The target is a DOMON-like domain-containing protein from Cyanophyceae, possibly a single domain of it: MRPFAALPENISLSISGRVTLEETWLTIAYSLSGDWEQAVILPSRSQPSRSQPSRSKRELEGARRDRLWEQTCFEFFLAWGSKPTIHTPYWEFNLSPSGDWNVFSLESYRQGPKEEAAISHLPLEVERKSKSFRLNLHRTDVSSLVSANQPLWLGVSAVVLLETGRQTFWAIAHPAPEPDFHHPGSFVLAL

The starting design is a 63-residue minibinder: MKFEDGNYVAFIRKKDGTELTIFDVIEVSEDGKYYVVETEDEIVEVPLEDIAEVIFKKAKEIN

Co-folded model of the target and the binder:
Amino acid sequence: MRPFAALPENISLSISGRVTLEETWLTIAYSLSGDWEQAVILPSRSQPSRSQPSRSKRELEGARRDRLWEQTCFEFFLAWGSKPTIHTPYWEFNLSPSGDWNVFSLESYRQGPKEEAAISHLPLEVERKSKSFRLNLHRTDVSSLVSANQPLWLGVSAVVLLETGRQTFWAIAHPAPEPDFHHPGSFVLAL
Amino acid sequence: MKFEDGNYVAFIRKKDGTELTIFDVIEVSEDGKYYVVETEDEIVEVPLEDIAEVIFKKAKEIN
């Protein structure tokens, strides 16, 4: 993934990831590497796991929460059918390192956001290593949102809050002159 | 094979219809029975017998 603007020269960060689609079962992983531990602010867990608080890999207990993008937040956008346009309905998924999440349905480009009632839980897991931070969305059935016989289009992005208080905006593609994750030109993964 | 600028996306289609997409690929290789995809953050191993197709594209060429 690419930051929209150059990072400070004293900060080395990269974001990579993967998507797996098996019929309507979606898995996504994000990996943040480099100076992440010193330079990135991650949201605190509201309810840490009691059984394994010190392990490097942890399943998260989280709730639906609004405004997750005001902190470090991993995101993806989902559409199906023809190549997305400003008229195409889509979903926005917000995945917090805290384990909190949300899913919005949108009627068209930035229009009519509603919490998606068909999604009641997202199974999130984090893994902390000395050189990387990973957030995993475990297998999630999106059959309530998409048609299995239609192409899927994903836009993949992240908001990363630096220790300096600066927000950085990451995506696979930046089609606009400003950071704009909702832009249909950012939905570049055809599955 | 090595990818110098870290801008490449791997599209792997499996024989069972599973689709795997990996961002920011820096190197690929074969190791025994596995196709090996390396990013800055991880190594992903895919059994060679499971693979139907592999495509690499730069992120800007996906549009």
């Amino acid at each position: 993934m690419r930051p929209f603007a150059a990072l400070p020269e004293n900060i080395s960060l990269s974001i990579s990831g993967r998507v797996t689609l098996e019929e309507t079962w979606l898995t996504i992983a994000y990996s943040l590497s480099g100076d992440w531990e010193q330079a990135v602010i991650l949201p605190s867990r509201s309810q840490p796991s009691r059984s394994q608080p010190s392990r490097s890999k942890r399943e998260l207990e989280g709730a639906r929460r609004d405004r997750l993008w005001e902190q470090t937040c991993f995101e993806f956008f989902l559409a199906w059918g023809s190549k997305p346009t400003i008229h195409t309905p889509y979903w926005e998924f917000n995945l917090s390192p805290s384990g909190d999440w949300n899913v919005f349905s949108l009627e068209s480009y930035r229009q009519g956001p509603k919490e998606e009632a068909a999604i009641s839980h997202l199974p999130l897991e984090v893994e902390r290593k000395s050189k990387s931070f990973r957030l995993n969305l475990h297998r999630t059935d999106v059959s309530s949102l998409v048609s299995a016989n239609q192409p899927l289009w994903l836009g993949v992005s992240a908001v990363v809050l630096l220790e300096t208080g600066r927000q950085t905006f990451w995506a696979i593609a930046h089609p606009a002159p400003e950071p704009d994750f909702h832009h249909p030109g950012s939905f570049v993964l055809a599955l | 094979m090595k990818f110098e600028d870290g801008n490449y996306v791997a599209f792997i289609r499996k024989k069972d219809g599973t689709e795997l997409t990996i961002f920011d690929v820096i190197e690929v290789s074969e190791d025994g029975k596995y196709y090996v995809v390396e990013t800055e953050d991880e190594i992903v191993e895919v059994p060679l017998e499971d693979i139907a197709e592999v495509i690499f594209k730069k992120a800007k060429e996906i549009n």

The site follows the target's strand from Ser14 to Glu22. Nearby lie its nonpolar Val156, Ile172 and Val188 to Leu191, its basic Lys129 and Arg134, and its N-terminus. The binder's second strand pairs with the target through backbone hydrogen bonds.

Each effect reported here is computed from a predicted structure, and nothing is measured. Every trial modifies the current lead, which is initially the starting design.

## Trial 1: Phe23Thr

Binder Phe23 makes a backbone hydrogen bond with target Gly17 and rests against Val19, Val156, Ile172 and Leu189. Is predicted binding gained or reduced with Phe23Thr?

Result: Reduced, and the lead stays. The variant cannot be placed reliably on the target. Threonine is probably too small and polar for this hydrophobic patch.

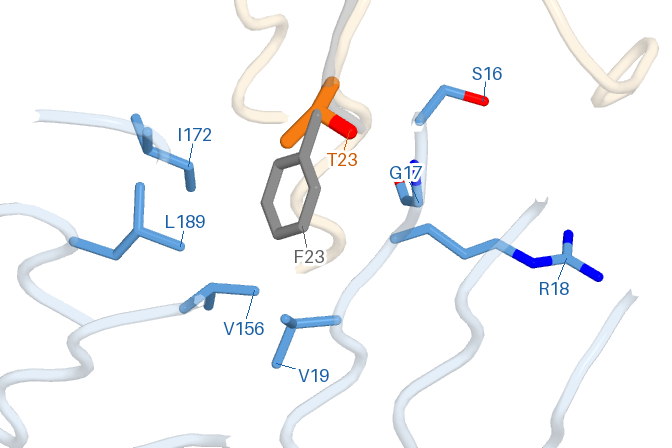
Phe23Thr on the lead's pose, with the old side chain gray, the new one orange, and target residues including Val19, Val156 and Ile172 blue. Only one of the repeated predictions is pictured each time, with dashes for its possible hydrogen bonds; the text counts only contacts that most of the models share.

## Trial 2: Gly17Val and Thr21Arg

On the pairing strand, binder Gly17 grazes target Leu21, while Thr21 bonds to target Val19's backbone and touches Leu189. Do Gly17Val and Thr21Arg weaken or strengthen predicted binding?

Result: They weaken it and are dropped. No dependable pose emerges. Arginine may suit the nonpolar surroundings poorly, but either substitution could be responsible.

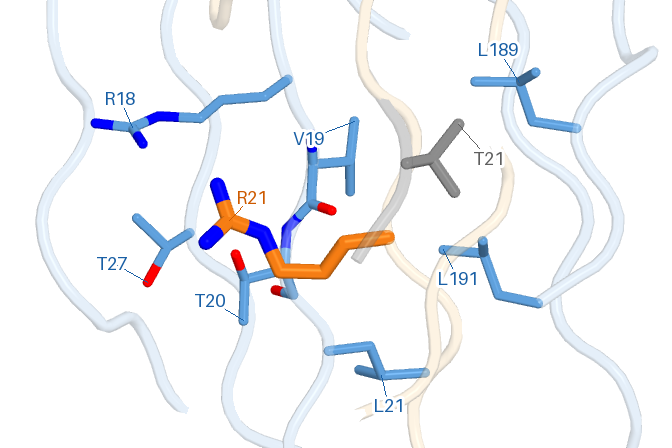
Thr21Arg on the lead's pose, near target Val19, Leu189 and Leu191.

## Trial 3: Leu20Gln, Thr39Ser and Ala59Arg

Binder Leu20 brushes target Arg18 to Thr20, while Thr39 and Ala59 just reach target Ser16 and Ile172, respectively. Is the Leu20Gln, Thr39Ser and Ala59Arg variant predicted to outperform the current lead?

Result: No, it underperforms and is set aside. Its placement is uncertain, and such light original contacts do not explain the loss.

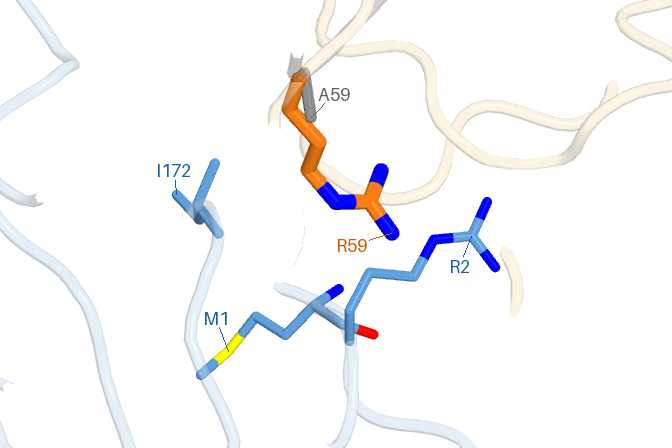
Ala59Arg on the lead's pose, near target Met1, Arg2 and Ile172.

## Trial 4: Phe23Ala

Phe23Ala removes the binder ring that lies against target Val156 and Ile172. Which is expected to bind more strongly, the variant or the current lead?

Result: The lead, which is kept. The variant finds no convincing position, probably because a methyl group leaves the hydrophobic patch unfilled.

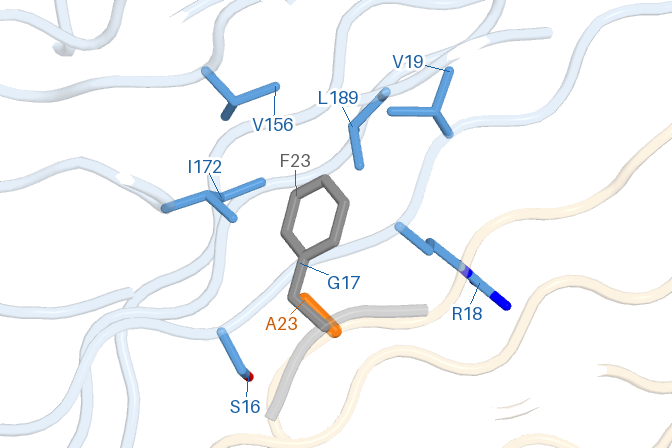
Phe23Ala on the lead's pose, near target Val156, Ile172 and Leu189.

## Trial 5: Asp24Glu

Asp24, in a binder loop, hydrogen-bonds to target Met1's backbone and touches Ser16. Is predicted binding gained or reduced with Asp24Glu?

Result: Neither; it is about unchanged, and the lead stays. Keeping the charge may suffice, though the pose is too uncertain to show which contacts survive.

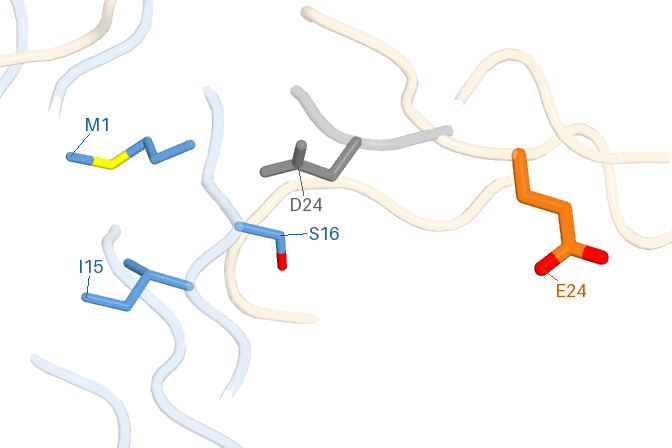
Asp24Glu on the lead's pose, near target Met1, Ile15 and Ser16.

## Trial 6: Leu20Phe and Ile22Tyr

Binder Leu20 and Ile22 skim the target strand around Arg18. Do Leu20Phe and Ile22Tyr weaken or strengthen modelled binding?

Result: Neither; it holds steady, and the lead remains. The binder shifts, bringing its Ala59 against target Arg18 and its Lys60 against Leu191, but its Asp41 near the like-charged target Glu127. These effects may cancel. Phe20 has no stable partner, and Tyr22 only grazes target Lys57.

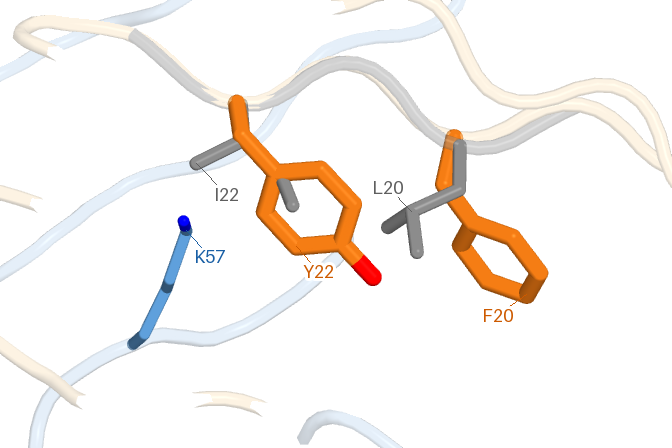
Leu20Phe and Ile22Tyr, with the old binder overlaid on the variant's pose, near target Lys57.

## Trial 7: Glu42Phe

Glu42, on the binder's fifth strand, forms salt bridges with target Arg18 and Arg134. Is Glu42Phe predicted to outperform the current lead?

Result: No, it underperforms and is discarded. No reliable pose is found. An uncharged ring cannot replace those salt bridges, which likely explains the loss.

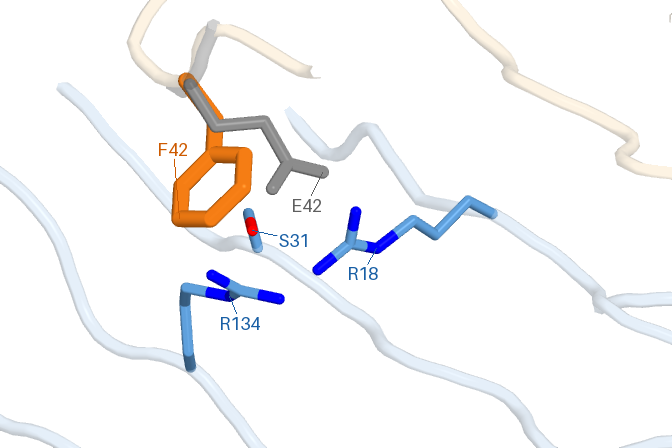
Glu42Phe on the lead's pose, near target Arg18, Ser31 and Arg134.

## Trial 8: Ile22Phe, Glu42Asp and Val44Asp

Binder Ile22 and Val44 lightly touch target Arg18, one of Glu42's partners. Rank the combination of Ile22Phe, Glu42Asp and Val44Asp against the current lead: which is predicted to bind more strongly?

Result: The variant appears stronger and becomes the lead. In a shifted pose, Phe22 lies against target Arg18, Asp44 forms a salt bridge with that arginine, and Asp42 pairs with target Lys129 and Arg134. Binder Thr18, Leu20 and Phe23 gain contacts with target Glu22, Thr20 and Met1, respectively. Packing and charge pairing may both help, but no single substitution can take the credit.

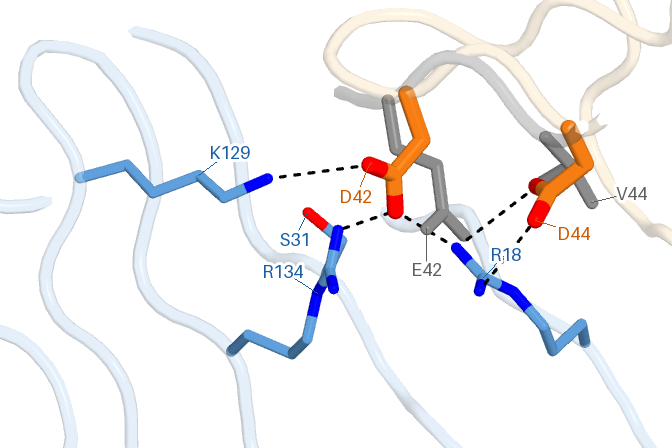
Glu42Asp and Val44Asp beside target Arg18, Lys129 and Arg134.

## Trial 9: Asp42Glu

Binder Asp42 now pairs with target Lys129 and Arg134. Is predicted binding gained or reduced when Asp42Glu restores the original residue?

Result: Gained, and the substitution is carried forward. The salt-bridge partners are the same, so the longer glutamate may simply reach them with better geometry.

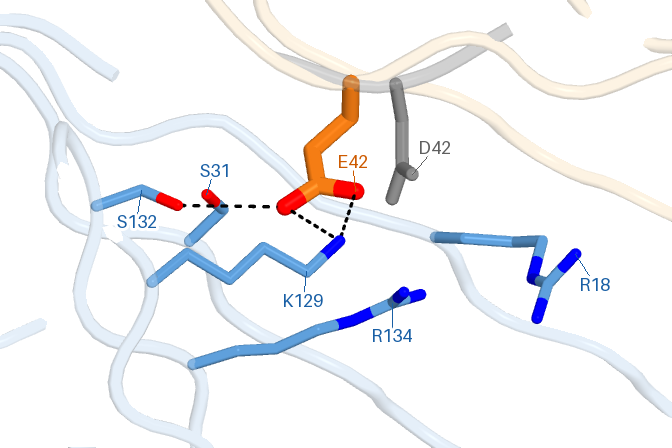
Asp42Glu beside target Arg18, Lys129 and Arg134.

## Trial 10: Thr21Val

Binder Thr21 pairs with target Val19's backbone and leans on Leu189. Does Thr21Val weaken or strengthen predicted binding?

Result: It strengthens it greatly and joins the lead. Val21 keeps both contacts and also reaches target Leu191. Valine retains threonine's branched, strand-friendly shape but swaps a hydroxyl for a methyl, which probably suits these leucines better.

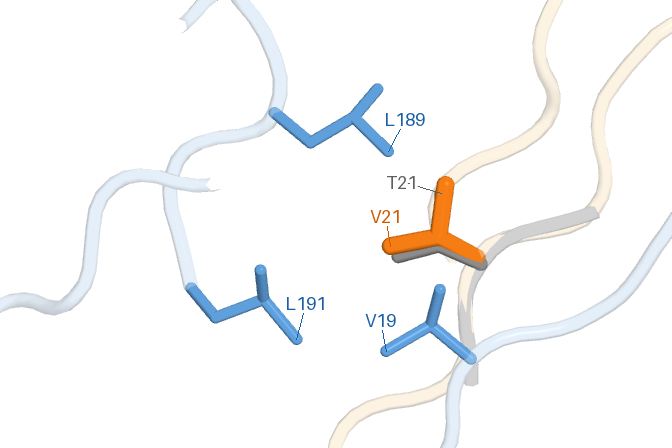
Thr21Val beside target Val19, Leu189 and Leu191.

## Trial 11: Asp44Val and Lys57Met

Binder Asp44 bridges to target Arg18, while Lys57, on the binder's sixth strand, has no lasting target contact. Is the Asp44Val and Lys57Met variant predicted to outperform the current lead?

Result: Yes, and both are kept. The restored Val44 only brushes Arg18, while Met57 settles against target Val188. The new hydrophobic contact may outweigh the lost salt bridge, though the effects are not separated.

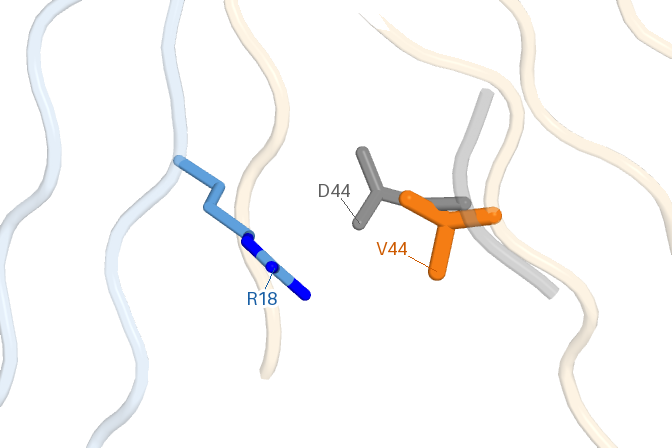
Asp44Val beside target Arg18.

## Trial 12: Thr18Ser, Phe23Tyr and Asn63Asp

Binder Thr18 touches target Glu22, Phe23 covers target Val156 and Ile172, and the terminal Asn63 bonds to target Phe4's backbone. Which is expected to bind more strongly, the current lead or a variant with Thr18Ser, Phe23Tyr and Asn63Asp?

Result: The lead, by far, so it stays. The variant sits differently: Tyr23 meets target Ala29, Arg134 and Asn136, Ser18 loses steady contact, and Asp63 makes a backbone bond with target Met1. Tyrosine's hydroxyl may fit the hydrophobic patch poorly, but the other substitutions could contribute.

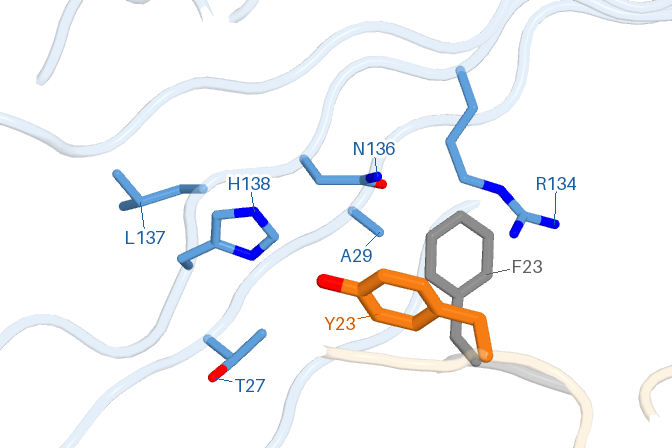
Phe23Tyr, with the old binder overlaid on the variant's pose, near target Ala29, Arg134 and Asn136.

## Trial 13: Phe23Leu

Binder Phe23 contacts target Met1, Ser16 to Arg18, Val156 and Ile172. Is predicted binding gained or reduced with Phe23Leu?

Result: Reduced, so Phe23 stays. Leucine keeps the backbone bond with target Gly17 and touches Val156, Ile172 and Leu189, but loses Met1, Ser16 and Arg18. Binder Asp24 and Glu40 also slip from target Ile15 and Ser33, respectively. Size and shape seem to matter alongside hydrophobicity.

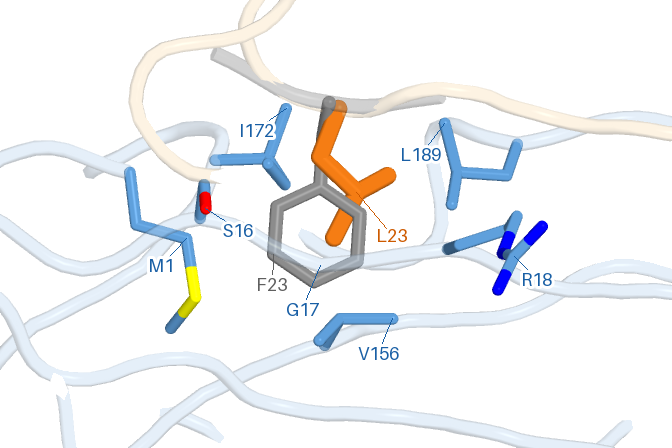
Phe23Leu beside target Met1, Gly17, Val156 and Ile172.

## Trial 14: Thr18Ser

Binder Thr18 rests against target Glu22. Does Thr18Ser alone weaken or strengthen modelled binding?

Result: Neither; it is steady, and the lead is retained. Serine still touches Glu22, although binder Leu20 loses target Thr20. The drop in trial 12 therefore probably involves its other substitutions.

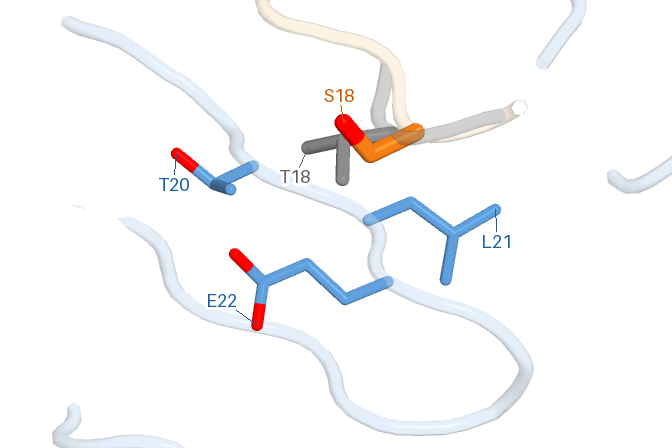
Thr18Ser beside target Thr20, Leu21 and Glu22.

## Trial 15: Gly6Lys

Gly6 sits in a binder loop without a consistent target partner. Is Gly6Lys predicted to outperform the current lead?

Result: No, they perform alike, and Gly6 stays. Lysine just reaches target Ser14, while binder Asn7 loses its packing against target Arg2. Position 6 seems peripheral.

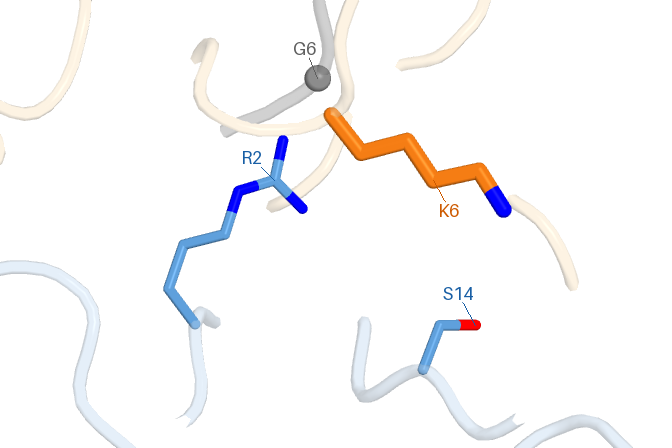
Gly6Lys near target Arg2 and Ser14.

## Trial 16: Phe23Val and Asn63Glu

Binder Phe23 occupies the hydrophobic patch, and Asn63 lies against target Phe4. Rank Phe23Val with Asn63Glu against the current lead: which is predicted to bind more strongly?

Result: The lead, by a wide margin, and it is kept. The variant has no trustworthy pose. Losing the ring is a likely cause, consistent with the other position 23 variants, although Asn63Glu may contribute.

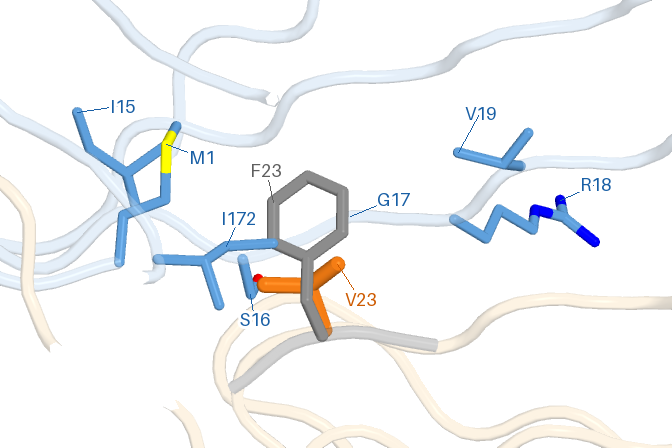
Phe23Val on the lead's pose, near target Met1, Gly17 and Ile172.

## Trial 17: Phe22Ile

Binder Phe22 lies against target Arg18. Is predicted binding gained or reduced when Phe22Ile restores the starting residue?

Result: Neither; it is about unchanged, and Phe22 remains. Isoleucine only skims target Gly17 and Arg18, but binder Leu20 moves from target Thr20 to Arg18, perhaps compensating. This ring appears dispensable here.

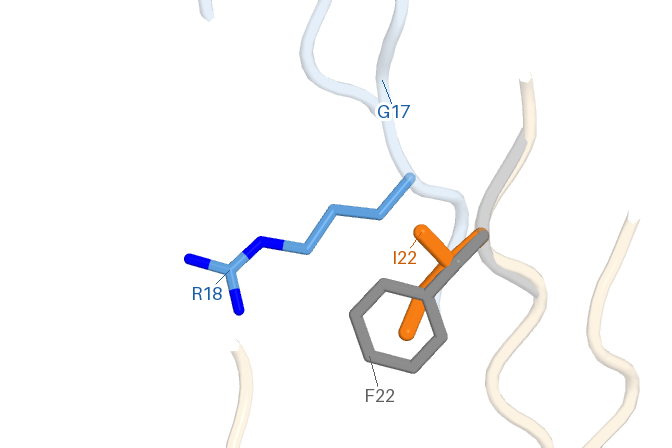
Phe22Ile beside target Gly17 and Arg18.

## Trial 18: Glu61Lys

Glu61, in the binder's tail, forms a salt bridge with target Arg2. Does Glu61Lys weaken or strengthen predicted binding?

Result: Neither; it is steady, and the lead stands. Lysine instead bonds to target Phe4's backbone and touches Phe4 and His174, which may offset the lost bridge.

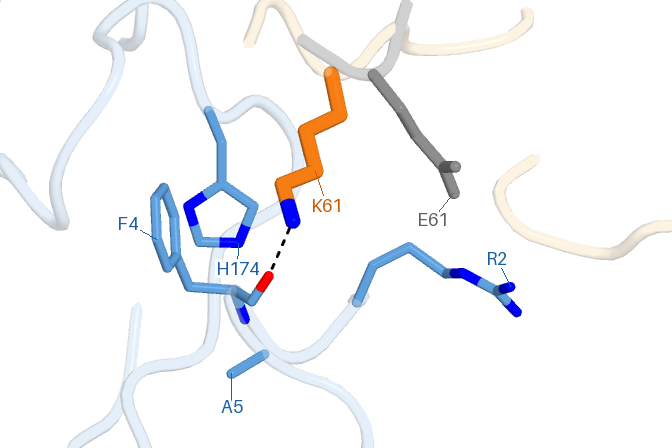
Glu61Lys near target Arg2, Phe4 and His174.

## What this target wants

The best design comes from trial 11 and is predicted to bind far better than the start. It carries Thr21Val, Ile22Phe and Lys57Met, with positions 42 and 44 back at their original residues.

Its sequence is: MKFEDGNYVAFIRKKDGTELVFFDVIEVSEDGKYYVVETEDEIVEVPLEDIAEVIFMKAKEIN

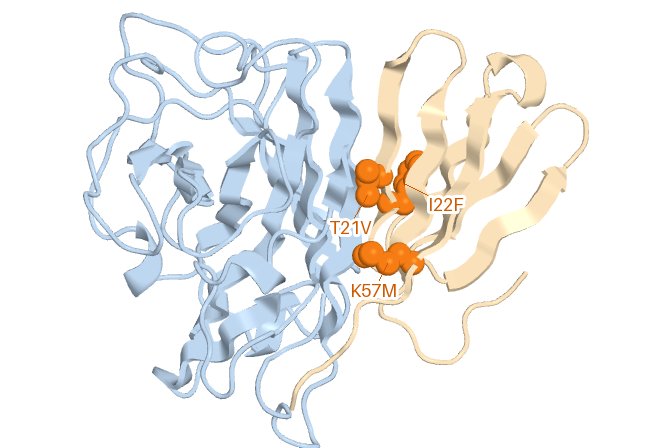
The final complex, with the target pale blue, the binder pale orange, and side chains that differ from the start as orange spheres.

The predictions favor a binder strand paired with the backbone of target Gly17, Val19 and Leu21, with well-fitted nonpolar side chains at binder positions 21 and 23. Valine at 21, against target Leu189 and Leu191, gives the largest gain from a single substitution. Phenylalanine at 23, against target Val156 and Ile172, is preferred to every replacement tried.

Beside that strand, the predictions favor an acid at binder position 42, preferably glutamate, facing the target's basic cluster. In the final model it pairs with target Arg18 and Arg134, while binder Asp41 pairs with target Lys129 and Arg134. Binder Met57 against target Val188 may help, though it is never tested alone. Binder positions 6, 18, 22 and 61 tolerate the substitutions tried, as does 24 with less certainty.

The predictions argue against shrinking the side chain at 23 or replacing the acid at 42 with a nonpolar ring. Tyrosine at 23 and arginine at 21 also look worth avoiding, although each is tested only alongside other substitutions.